Antibody replacements against a Campylobacterales acyl carrier protein

The starting design is an antibody Fv that sits mainly along the C-terminal helical stretch of its target, an acyl carrier protein from Campylobacterales.

Target: MNYDEFENKLKSISLSKKDFSEMVKMSYTGVTNWRQTNSIPGWVNSWLINYEKAKVLDEISKSIKPFIR

Starting design: VH: EVQLVESGGGVVQPGRSLRLSCAASGFTGRFYQSHWVRQAPGKGLEWVAVIFSLVNKAYYADSVKGRFTISRDNSKSTLYLQMNNLRAEDTAVYYCARVVYYYDSSGGLSERGMEYWGQGTLVTVSS VL: QSVLTQPPSVSAAPGQKVTISCSGSSSNIGSAGVSWYQQLPGTAPKLLIYDNNKRASGIPDRFSGSKSGTSATLGITGLQTGDEADYYCGTPDYSLRSYVFGGGTKLTVL

Predicted starting complex, target first:
Amino acid sequence: MNYDEFENKLKSISLSKKDFSEMVKMSYTGVTNWRQTNSIPGWVNSWLINYEKAKVLDEISKSIKPFIR
Amino acid sequence: EVQLVESGGGVVQPGRSLRLSCAASGFTGRFYQSHWVRQAPGKGLEWVAVIFSLVNKAYYADSVKGRFTISRDNSKSTLYLQMNNLRAEDTAVYYCARVVYYYDSSGGLSERGMEYWGQGTLVTVSS
Amino acid sequence: QSVLTQPPSVSAAPGQKVTISCSGSSSNIGSAGVSWYQQLPGTAPKLLIYDNNKRASGIPDRFSGSKSGTSATLGITGLQTGDEADYYCGTPDYSLRSYVFGGGTKLTVL
């Protein structure tokens, strides 16, 4: 994934670069430096995919559950 | 800045169909559930339907099941209620409402009830 | 009859306290968080309380909520004439696979 794809993905899931950096234990500057390299570490895309999957599970287990048990 | 606006209400004869829209603006992401709630003149609130945005699952009140369909347009930030085979008892102001998901630093999900409401759109089913 | 039972009306003088009850069952209030909504005349409902006892944004602390077993209560202290409205409790119900509201309570301040 390139930097523009990274920023667009974060917007689509309502994460700021600062929120992302805190969750993955990186400095904000470390994350923004990816813009200059246009080289996103390979783990980032996988992390974002799994983050989204966890949110689906949260919706099922917390939001939908009271409607079904 | 955050806003829900219903449209598509009107006067229709029994047995006819109507499609309501709810335009959302100022919201970001896909972390919410959307509801339709109606209120017949002089009566209380009646829940109609919900759609959960991540699973894309819907549930309906028994009074509308099989006649009404809740849906979303991915590209337009718009929620719909397709109402078929309308009856006089469907006469009401129809509100859209949204439950937004909030996540803490540990990833824990919380909700704040139906925090956002539109102004409503009137549907009158009359001969 | 609504699934959640509220008194049809309550009244009190300005400055007084009032409580509004909401009685349900194990499939709704007993299993899910309760919300309270205010509807001023001619307006859309507005969230007051969520998750039994938490105030929505901008709601003054004279509004409070609680839940015990299958019943919930909205408390309003320091009543003002601007508090005249209809009040609804709401929560999911897993036996109906639905969200449910109480029948509403009309608050009169006189």
């Amino acid at each position: 994934m390139n930097y523009d794809e990274f920023e667009n993905k974060l917007k689509s899931i309502s994460l700021s670069k600062k929120d992302f950096s805190e969750m993955v234990k990186m400095s904000y500057t470390g994350v923004t430096n990816w813009r200059q390299t246009n080289s996103i570490p390979g783990w980032v895309n996988s992390w974002l995919i799994n983050y989204e999957k966890a949110k689906v599970l949260d919706e099922i287990s917390k939001s939908i559950k009271p409607f079904i048990r | 800045e955050v806003q829900l606006v219903e449209s598509g209400g009107g006067v229709v004869q029994p047995g006819r169909s109507l499609r309501l829209s709810c335009a959302a603006s100022g919201f970001t992401g896909r972390f919410y559930q959307s509801h339709w709630v109606r209120q017949a003149p002089g009566k209380g609130l009646e829940w109609v339907a919900v759609i959960f945005s991540l699973v894309n699952k819907a549930y309906y009140a028994d009074s509308v099941k099989g006649r009404f369909t809740i849906s979303r347009d991915n590209s337009k930030s718009t929620l719909y209620l397709q109402m078929n085979n309308l009856r006089a008892e469907d006469t009401a102001v129809y509100y859209c409402a949204r439950v937004v998901y909030y996540y803490d630093s540990s990833g824990g999900l919380s909700e704040r009830g139906m925090e956002y409401w539109g102004q409503g759109t009137l549907v009158t089913v009359s001969s | 009859q609504s699934v959640l039972t509220q008194p049809p009306s309550v009244s009190a003088a300005p400055g007084q306290k009032v409580t509004i009850s909401c009685s349900g069952s194990s499939s709704n209030i007993g299993s899910a968080g309760v919300s309270w909504y205010q509807q001023l005349p001619g307006t859309a409902p507005k969230l007051l309380i969520y998750d039994n006892n938490k105030r929505a944004s901008g709601i003054p602390d004279r509004f409070s909520g609680s839940k015990s077993g299958t019943s919930a209560t909205l408390g309003i202290t320091g009543l003002q004439t601007g508090d005249e409205a209809d009040y609804y409790c709401g929560t999911p119900d897993y036996s109906l696979r639905s969200y449910v509201f109480g029948g509403g309570t009309k608050l009169t301040v006189l």

H: and L: mark the binder's heavy and light chains, each numbered sequentially; target residues have no prefix. The heavy-chain loops surround K55, E59 and S63, while both chains meet at F67. Every structure here, and every verdict on binding, is computed rather than measured. Each mutant is compared with the parent sequence, the best design so far.

1. Q: What follows from S to D at position H:53, V to A at H:55 and Y to F at H:101? All three originals hydrogen-bond to E59, the first two through backbone, and the valine touches I60 and I64. A: Predicted affinity is lower. Alanine loses both isoleucines and phenylalanine loses the E59 bond; either loss could matter.

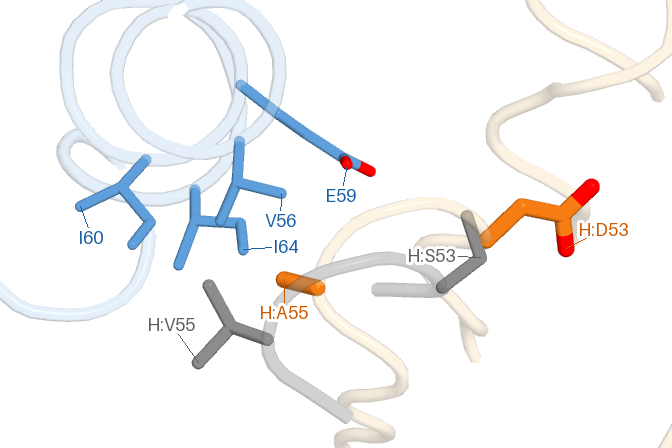
H:V55 to A and H:S53 to D near E59, I60 and I64, with old side chains gray, new ones orange and target residues blue. Each close-up shows one of several predicted models, with close polar atoms joined by dashes; the text counts only contacts that most of the models share.

2. Q: What about L to S at position H:54, L to T at H:109 and R to S at L:97? The first leucine contacts K55, V56 and E59, the second D58 and K62; the arginine grazes F67. A: This mutant comes out ahead in the prediction and becomes the parent sequence. H:S54 hydrogen-bonds to E59, H:T109 to K55 and D58, and L:S97 to the F67 backbone. Small polar groups probably suit this charged helix, though no replacement can be credited alone.

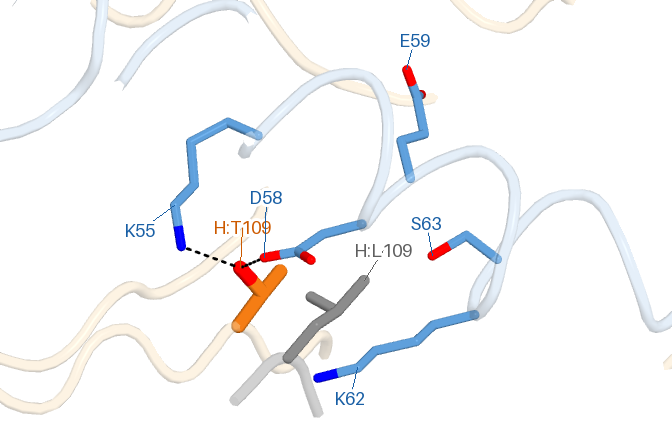
H:L109 to T near K55, D58 and K62.

3. Q: How do T to V at position H:28, Y to R at H:101 and S to V at H:105 fare? The threonine touches K11, the tyrosine bonds to E59 and the serine to E22. A: They are predicted to diminish binding. H:V28 makes a backbone bond to S14, H:R101 bonds to S63, and H:V105 rests against D19, E22 and M23. Losing two hydrogen bonds to acidic residues may be responsible.

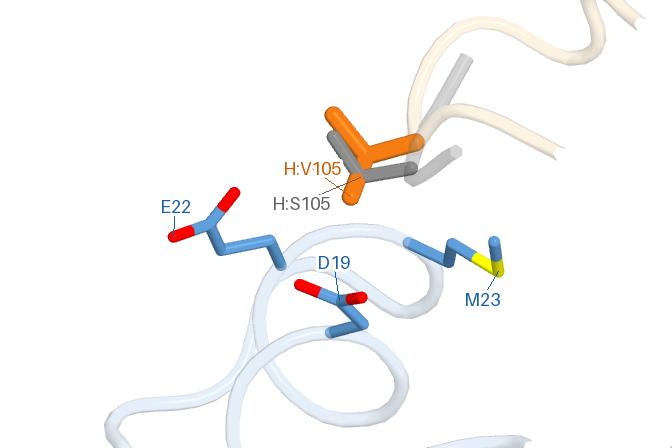
H:S105 to V near D19, E22 and M23.

4. Q: H:R30 forms a salt bridge with E52, H:Y101 bonds to E59, and H:Y103 lies against S14 and K55. What happens with R to S at position H:30, Y to N at H:101 and Y to H at H:103? A: Predicted affinity is much lower. All three smaller residues merely skim the target, apparently lacking the reach.

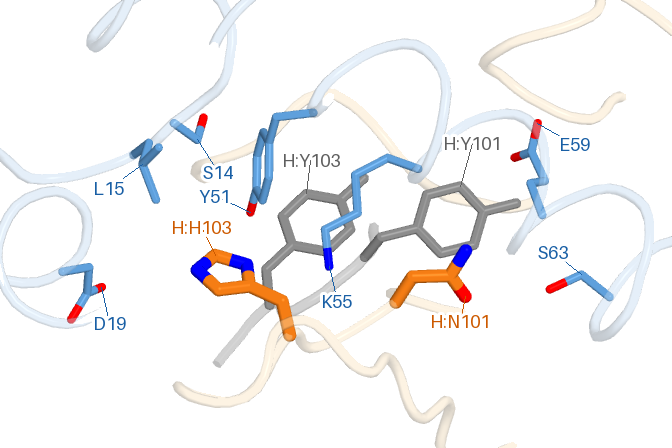
H:Y103 to H and H:Y101 to N near S14, K55 and E59.

5. Q: What comes of S to H at position H:54, Y to W at H:101 and S to K at L:95? Both heavy-chain originals bond to E59; L:S95 has a backbone bond with R69. A: They are expected to reduce affinity sharply. Histidine keeps V56, tryptophan bonds to S63, and lysine finds no lasting partner. The two missing E59 bonds, along with a lost H:R30 salt bridge, are plausible causes.

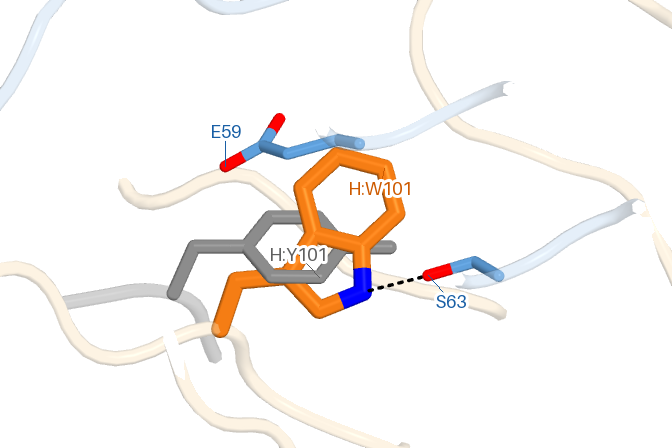
H:Y101 to W near E59 and S63.

6. Q: How about F to Y at position H:52, V to E at H:55 and Y to R at H:59? Together the originals cover I60, I64 and F67. A: The mutant comes out far behind in the prediction, with no reliable placement on the target. Charges probably suit this hydrophobic patch poorly.

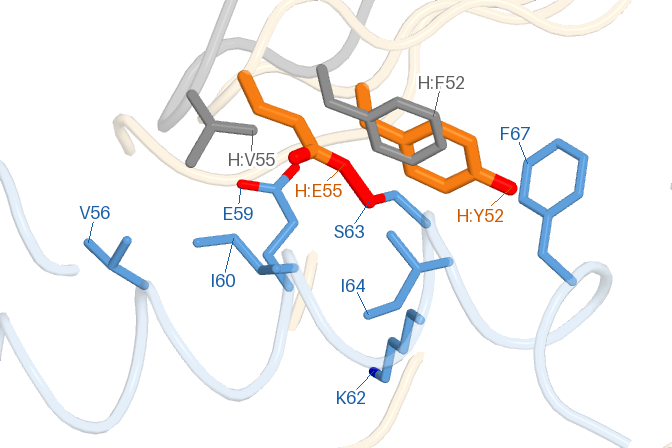
H:F52 to Y and H:V55 to E near I60, I64 and F67.

7. Q: What do R to Y at position H:30, V to P at H:55 and S to R at L:95 do? The arginine contacts S12 and E52, the valine I60, the serine R69. A: They are predicted to diminish binding greatly. No dependable pose emerges, so explanations are tentative: tyrosine cannot form the salt bridge, and proline may distort its loop.

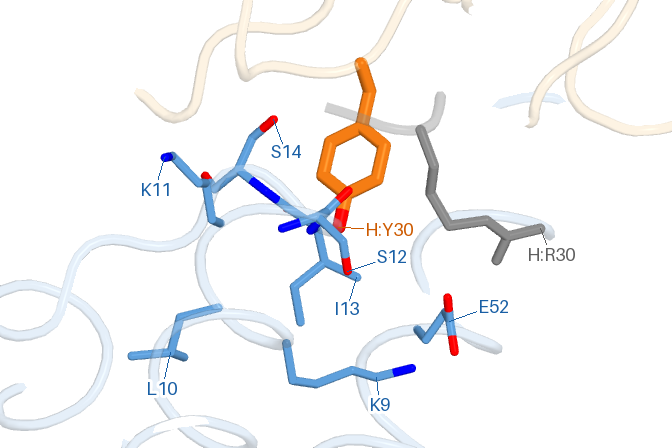
H:R30 to Y, overlaid on the parent's pose, near S12 and E52.

8. Q: H:Q33 brushes S63, H:T109 bonds to K55 and D58, and L:P92 touches P66 and F67. What follows Q to R at position H:33, T to Y at H:109 and P to L at L:92? A: Predicted affinity is lower. Arginine engages S63 and F67, and leucine keeps proline's partners. Tyrosine lies against D58 and K62 without threonine's bonds, which may outweigh the gains.

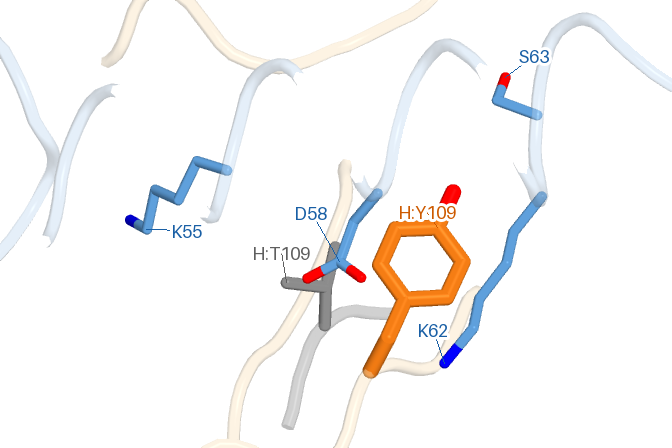
H:T109 to Y near K55, D58 and K62.

9. Q: What about S to W at position H:54, Y to T at L:94 and Y to D at L:99? The serine contacts V56 and E59, the tyrosines P66 and F67 respectively. A: Expected affinity drops steeply, and the pose is uncertain. Tryptophan may crowd the helix, and aspartate is an unlikely partner for F67.

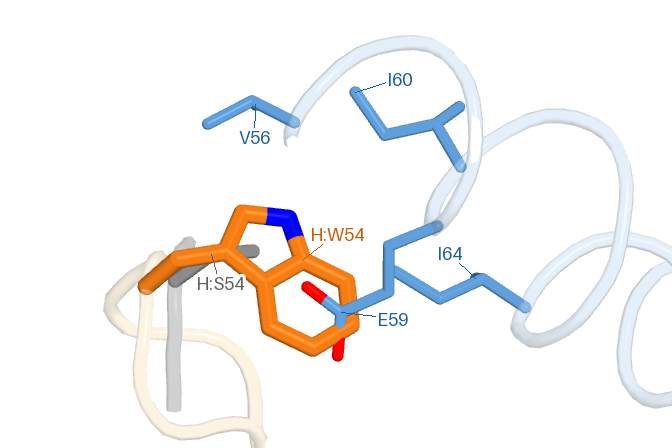
H:S54 to W, overlaid on the parent's pose, near V56 and E59.

10. Q: How do Y to F at position H:101, S to R at H:105 and S to T at L:97 fare? The originals bond to E59, E22 and the F67 backbone respectively. A: They come out far behind in the prediction. Arginine gains salt bridges with D19 and E22, but these seemingly cannot offset lost hydrogen bonds, including those to E59 and F67.

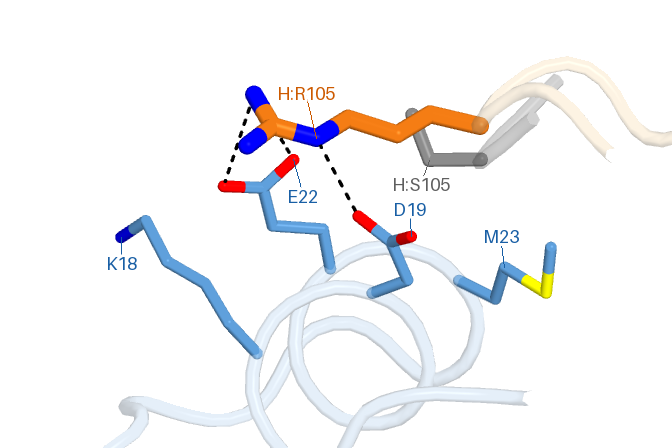
H:S105 to R near D19 and E22.

11. Q: What results from Y to W at position H:101, S to G at L:97 and S to I at L:98? The first two originals bond to E59 and F67; the third grazes F67. A: Predicted affinity is far lower. Tryptophan again bonds to S63 instead of E59, and the light-chain pair make only glancing contact. The lost bonds probably contribute.

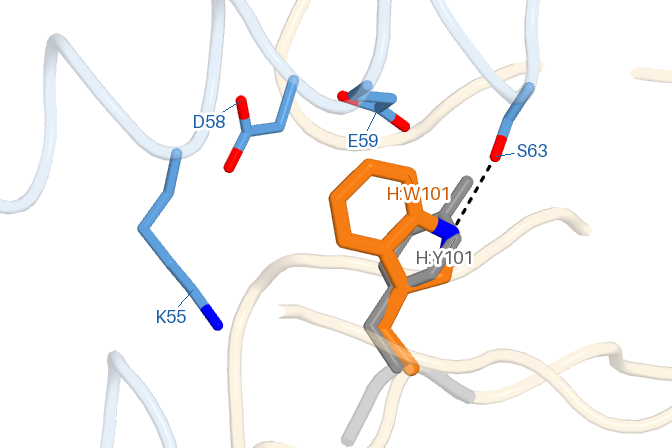
H:Y101 to W near D58, E59 and S63.

12. Q: H:G29 skims K11, S12 and S14, H:S54 bonds to E59, and H:T109 to K55 and D58. What of G to S at position H:29, S to Y at H:54 and T to Y at H:109? A: The combination is expected to reduce affinity. H:S29 stays peripheral, H:Y54 covers K55, V56 and E59, and H:Y109 bonds to S63. Losing threonine's bonds and the H:R30 salt bridge may cost more than the rings add.

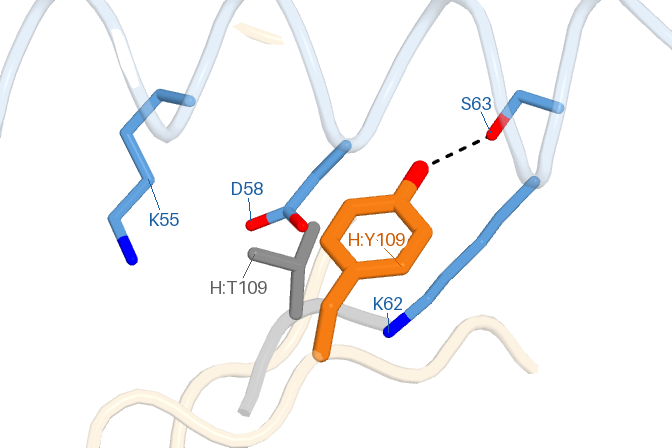
H:T109 to Y near D58, K62 and S63.

13. Q: What if T to Y at position H:109 accompanies S to P at L:97 and S to T at L:98? The threonine bonds to K55 and D58; the serines respectively bond to and brush F67. A: The mutant falls behind in the prediction. Tyrosine bonds to S63, proline touches F67 and R69, and L:T98 remains marginal. Again, added packing seems a poor exchange for the original hydrogen bonds.

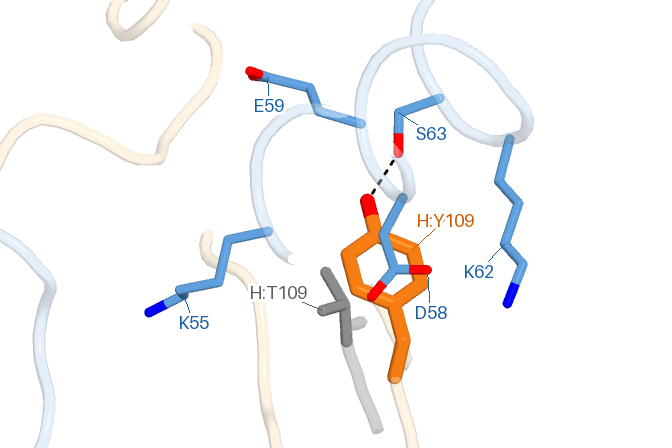
H:T109 to Y near K55, D58 and S63.

14. Q: What happens with V to L at position H:50, V to I at H:55 and Y to F at H:59? The valines touch F67 and I60 respectively, the tyrosine I64 and F67. A: Predicted affinity is much lower. Those contacts persist, while isoleucine adds I64 and phenylalanine I68, so the contacts do not explain the result.

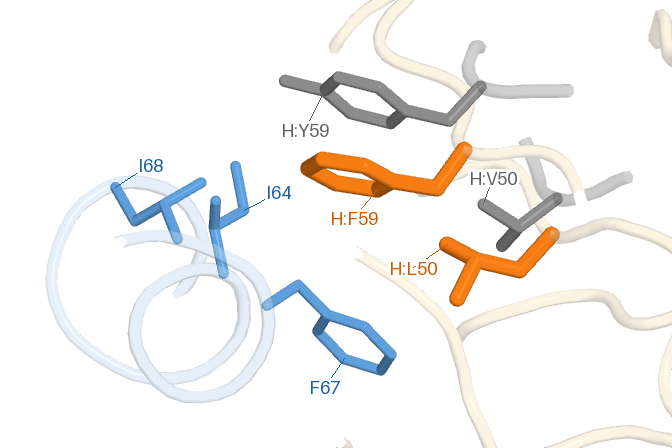
H:Y59 to F and H:V50 to L near I64, F67 and I68.

15. Q: How about R to I at position H:30, D to R at H:104 and Y to M at L:99? The arginine holds S12 and E52, the aspartate grazes M23, and the tyrosine touches F67. A: They are predicted to diminish binding markedly. Isoleucine keeps S12 and methionine F67, but the E52 salt bridge disappears and H:R104 approaches the positive K62. Poorer charge matching is a likely cause.

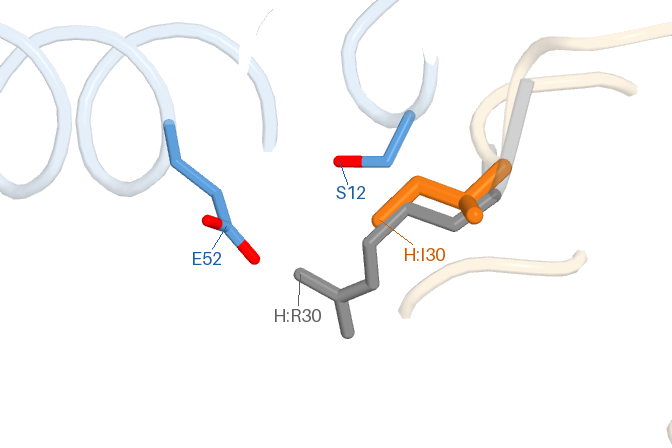
H:R30 to I near S12 and E52.

16. Q: What follows Q to G at position H:33, Y to H at H:59 and D to Q at L:93? The tyrosine covers I64 and F67; the others brush S63 and P66. A: This mutant lands far behind in the prediction, without a trustworthy pose. Histidine may be too polar here, but there are no contacts to confirm it.

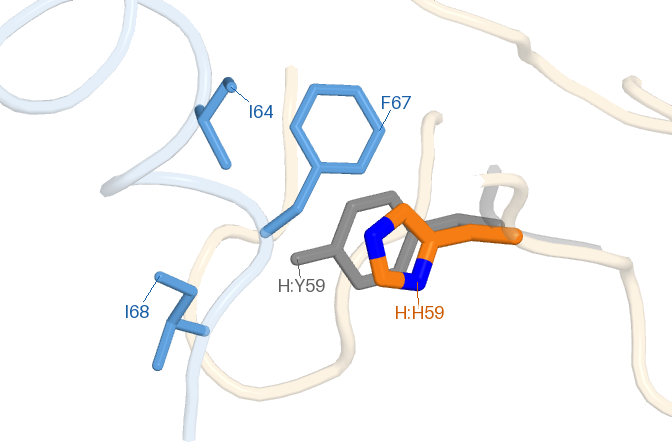
H:Y59 to H, overlaid on the parent's pose, near I64 and F67.

17. Q: What do K to M at position H:57, Y to F at H:59 and P to V at L:92 do? The lysine has no stable partner, the tyrosine touches I64 and F67, and the proline P66 and F67. A: They are predicted to boost binding and are carried forward. Methionine grazes I64, phenylalanine adds I68, and valine keeps proline's partners. A more hydrophobic surface plausibly helps, but H:F59 also appears in mutant 14, so it guarantees nothing alone.

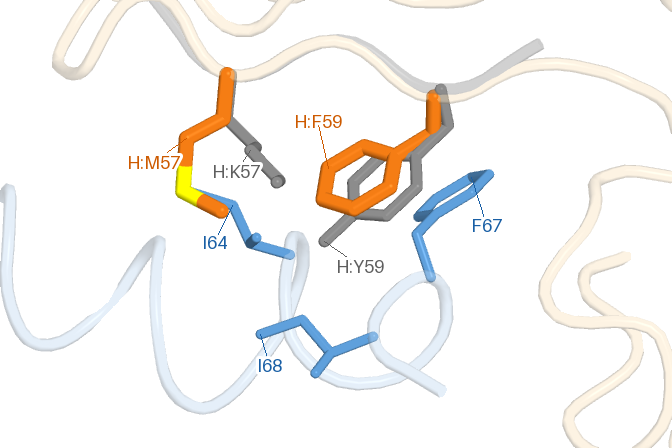
H:Y59 to F and H:K57 to M near I64, F67 and I68.

The best design is mutant 17, which also carries the replacements of mutant 2. Its predicted affinity is far higher than the starting design's, and its interface is confidently modelled.

Final design: VH: EVQLVESGGGVVQPGRSLRLSCAASGFTGRFYQSHWVRQAPGKGLEWVAVIFSSVNMAFYADSVKGRFTISRDNSKSTLYLQMNNLRAEDTAVYYCARVVYYYDSSGGTSERGMEYWGQGTLVTVSS VL: QSVLTQPPSVSAAPGQKVTISCSGSSSNIGSAGVSWYQQLPGTAPKLLIYDNNKRASGIPDRFSGSKSGTSATLGITGLQTGDEADYYCGTVDYSLSSYVFGGGTKLTVL

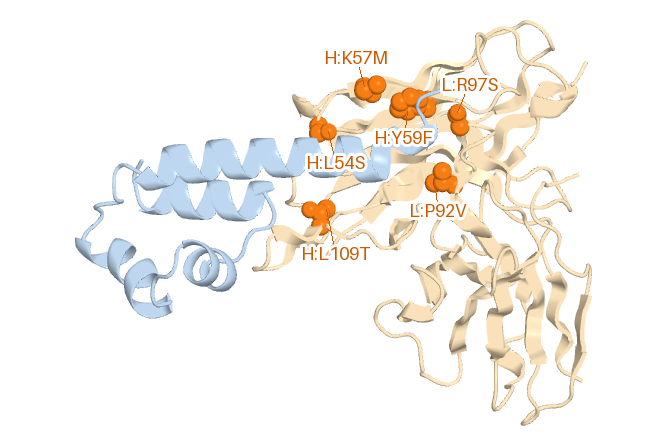
The whole final complex, with the target pale blue, the binder pale orange and side chains that differ from the start as orange spheres.

Because replacements come in groups, the preferences at single positions are inferences. Along the target's charged surface, the predictions favor hydroxyl groups: H:Y101 and H:S54 for E59, H:T109 for K55 and D58, and H:S105 for E22. They also favor a positive H:R30 opposite E52. Around I64, P66, F67 and I68, they favor aromatic rings at H:52, H:59 and L:99, with compact hydrophobic residues at H:50 and L:92.

The predictions argue against replacing H:Y101 or H:R30, putting rings at H:54 or H:109, and introducing charge at H:55, H:59 or L:99. Every mutant that alters H:V55 also falls behind, even when the replacement is conservative.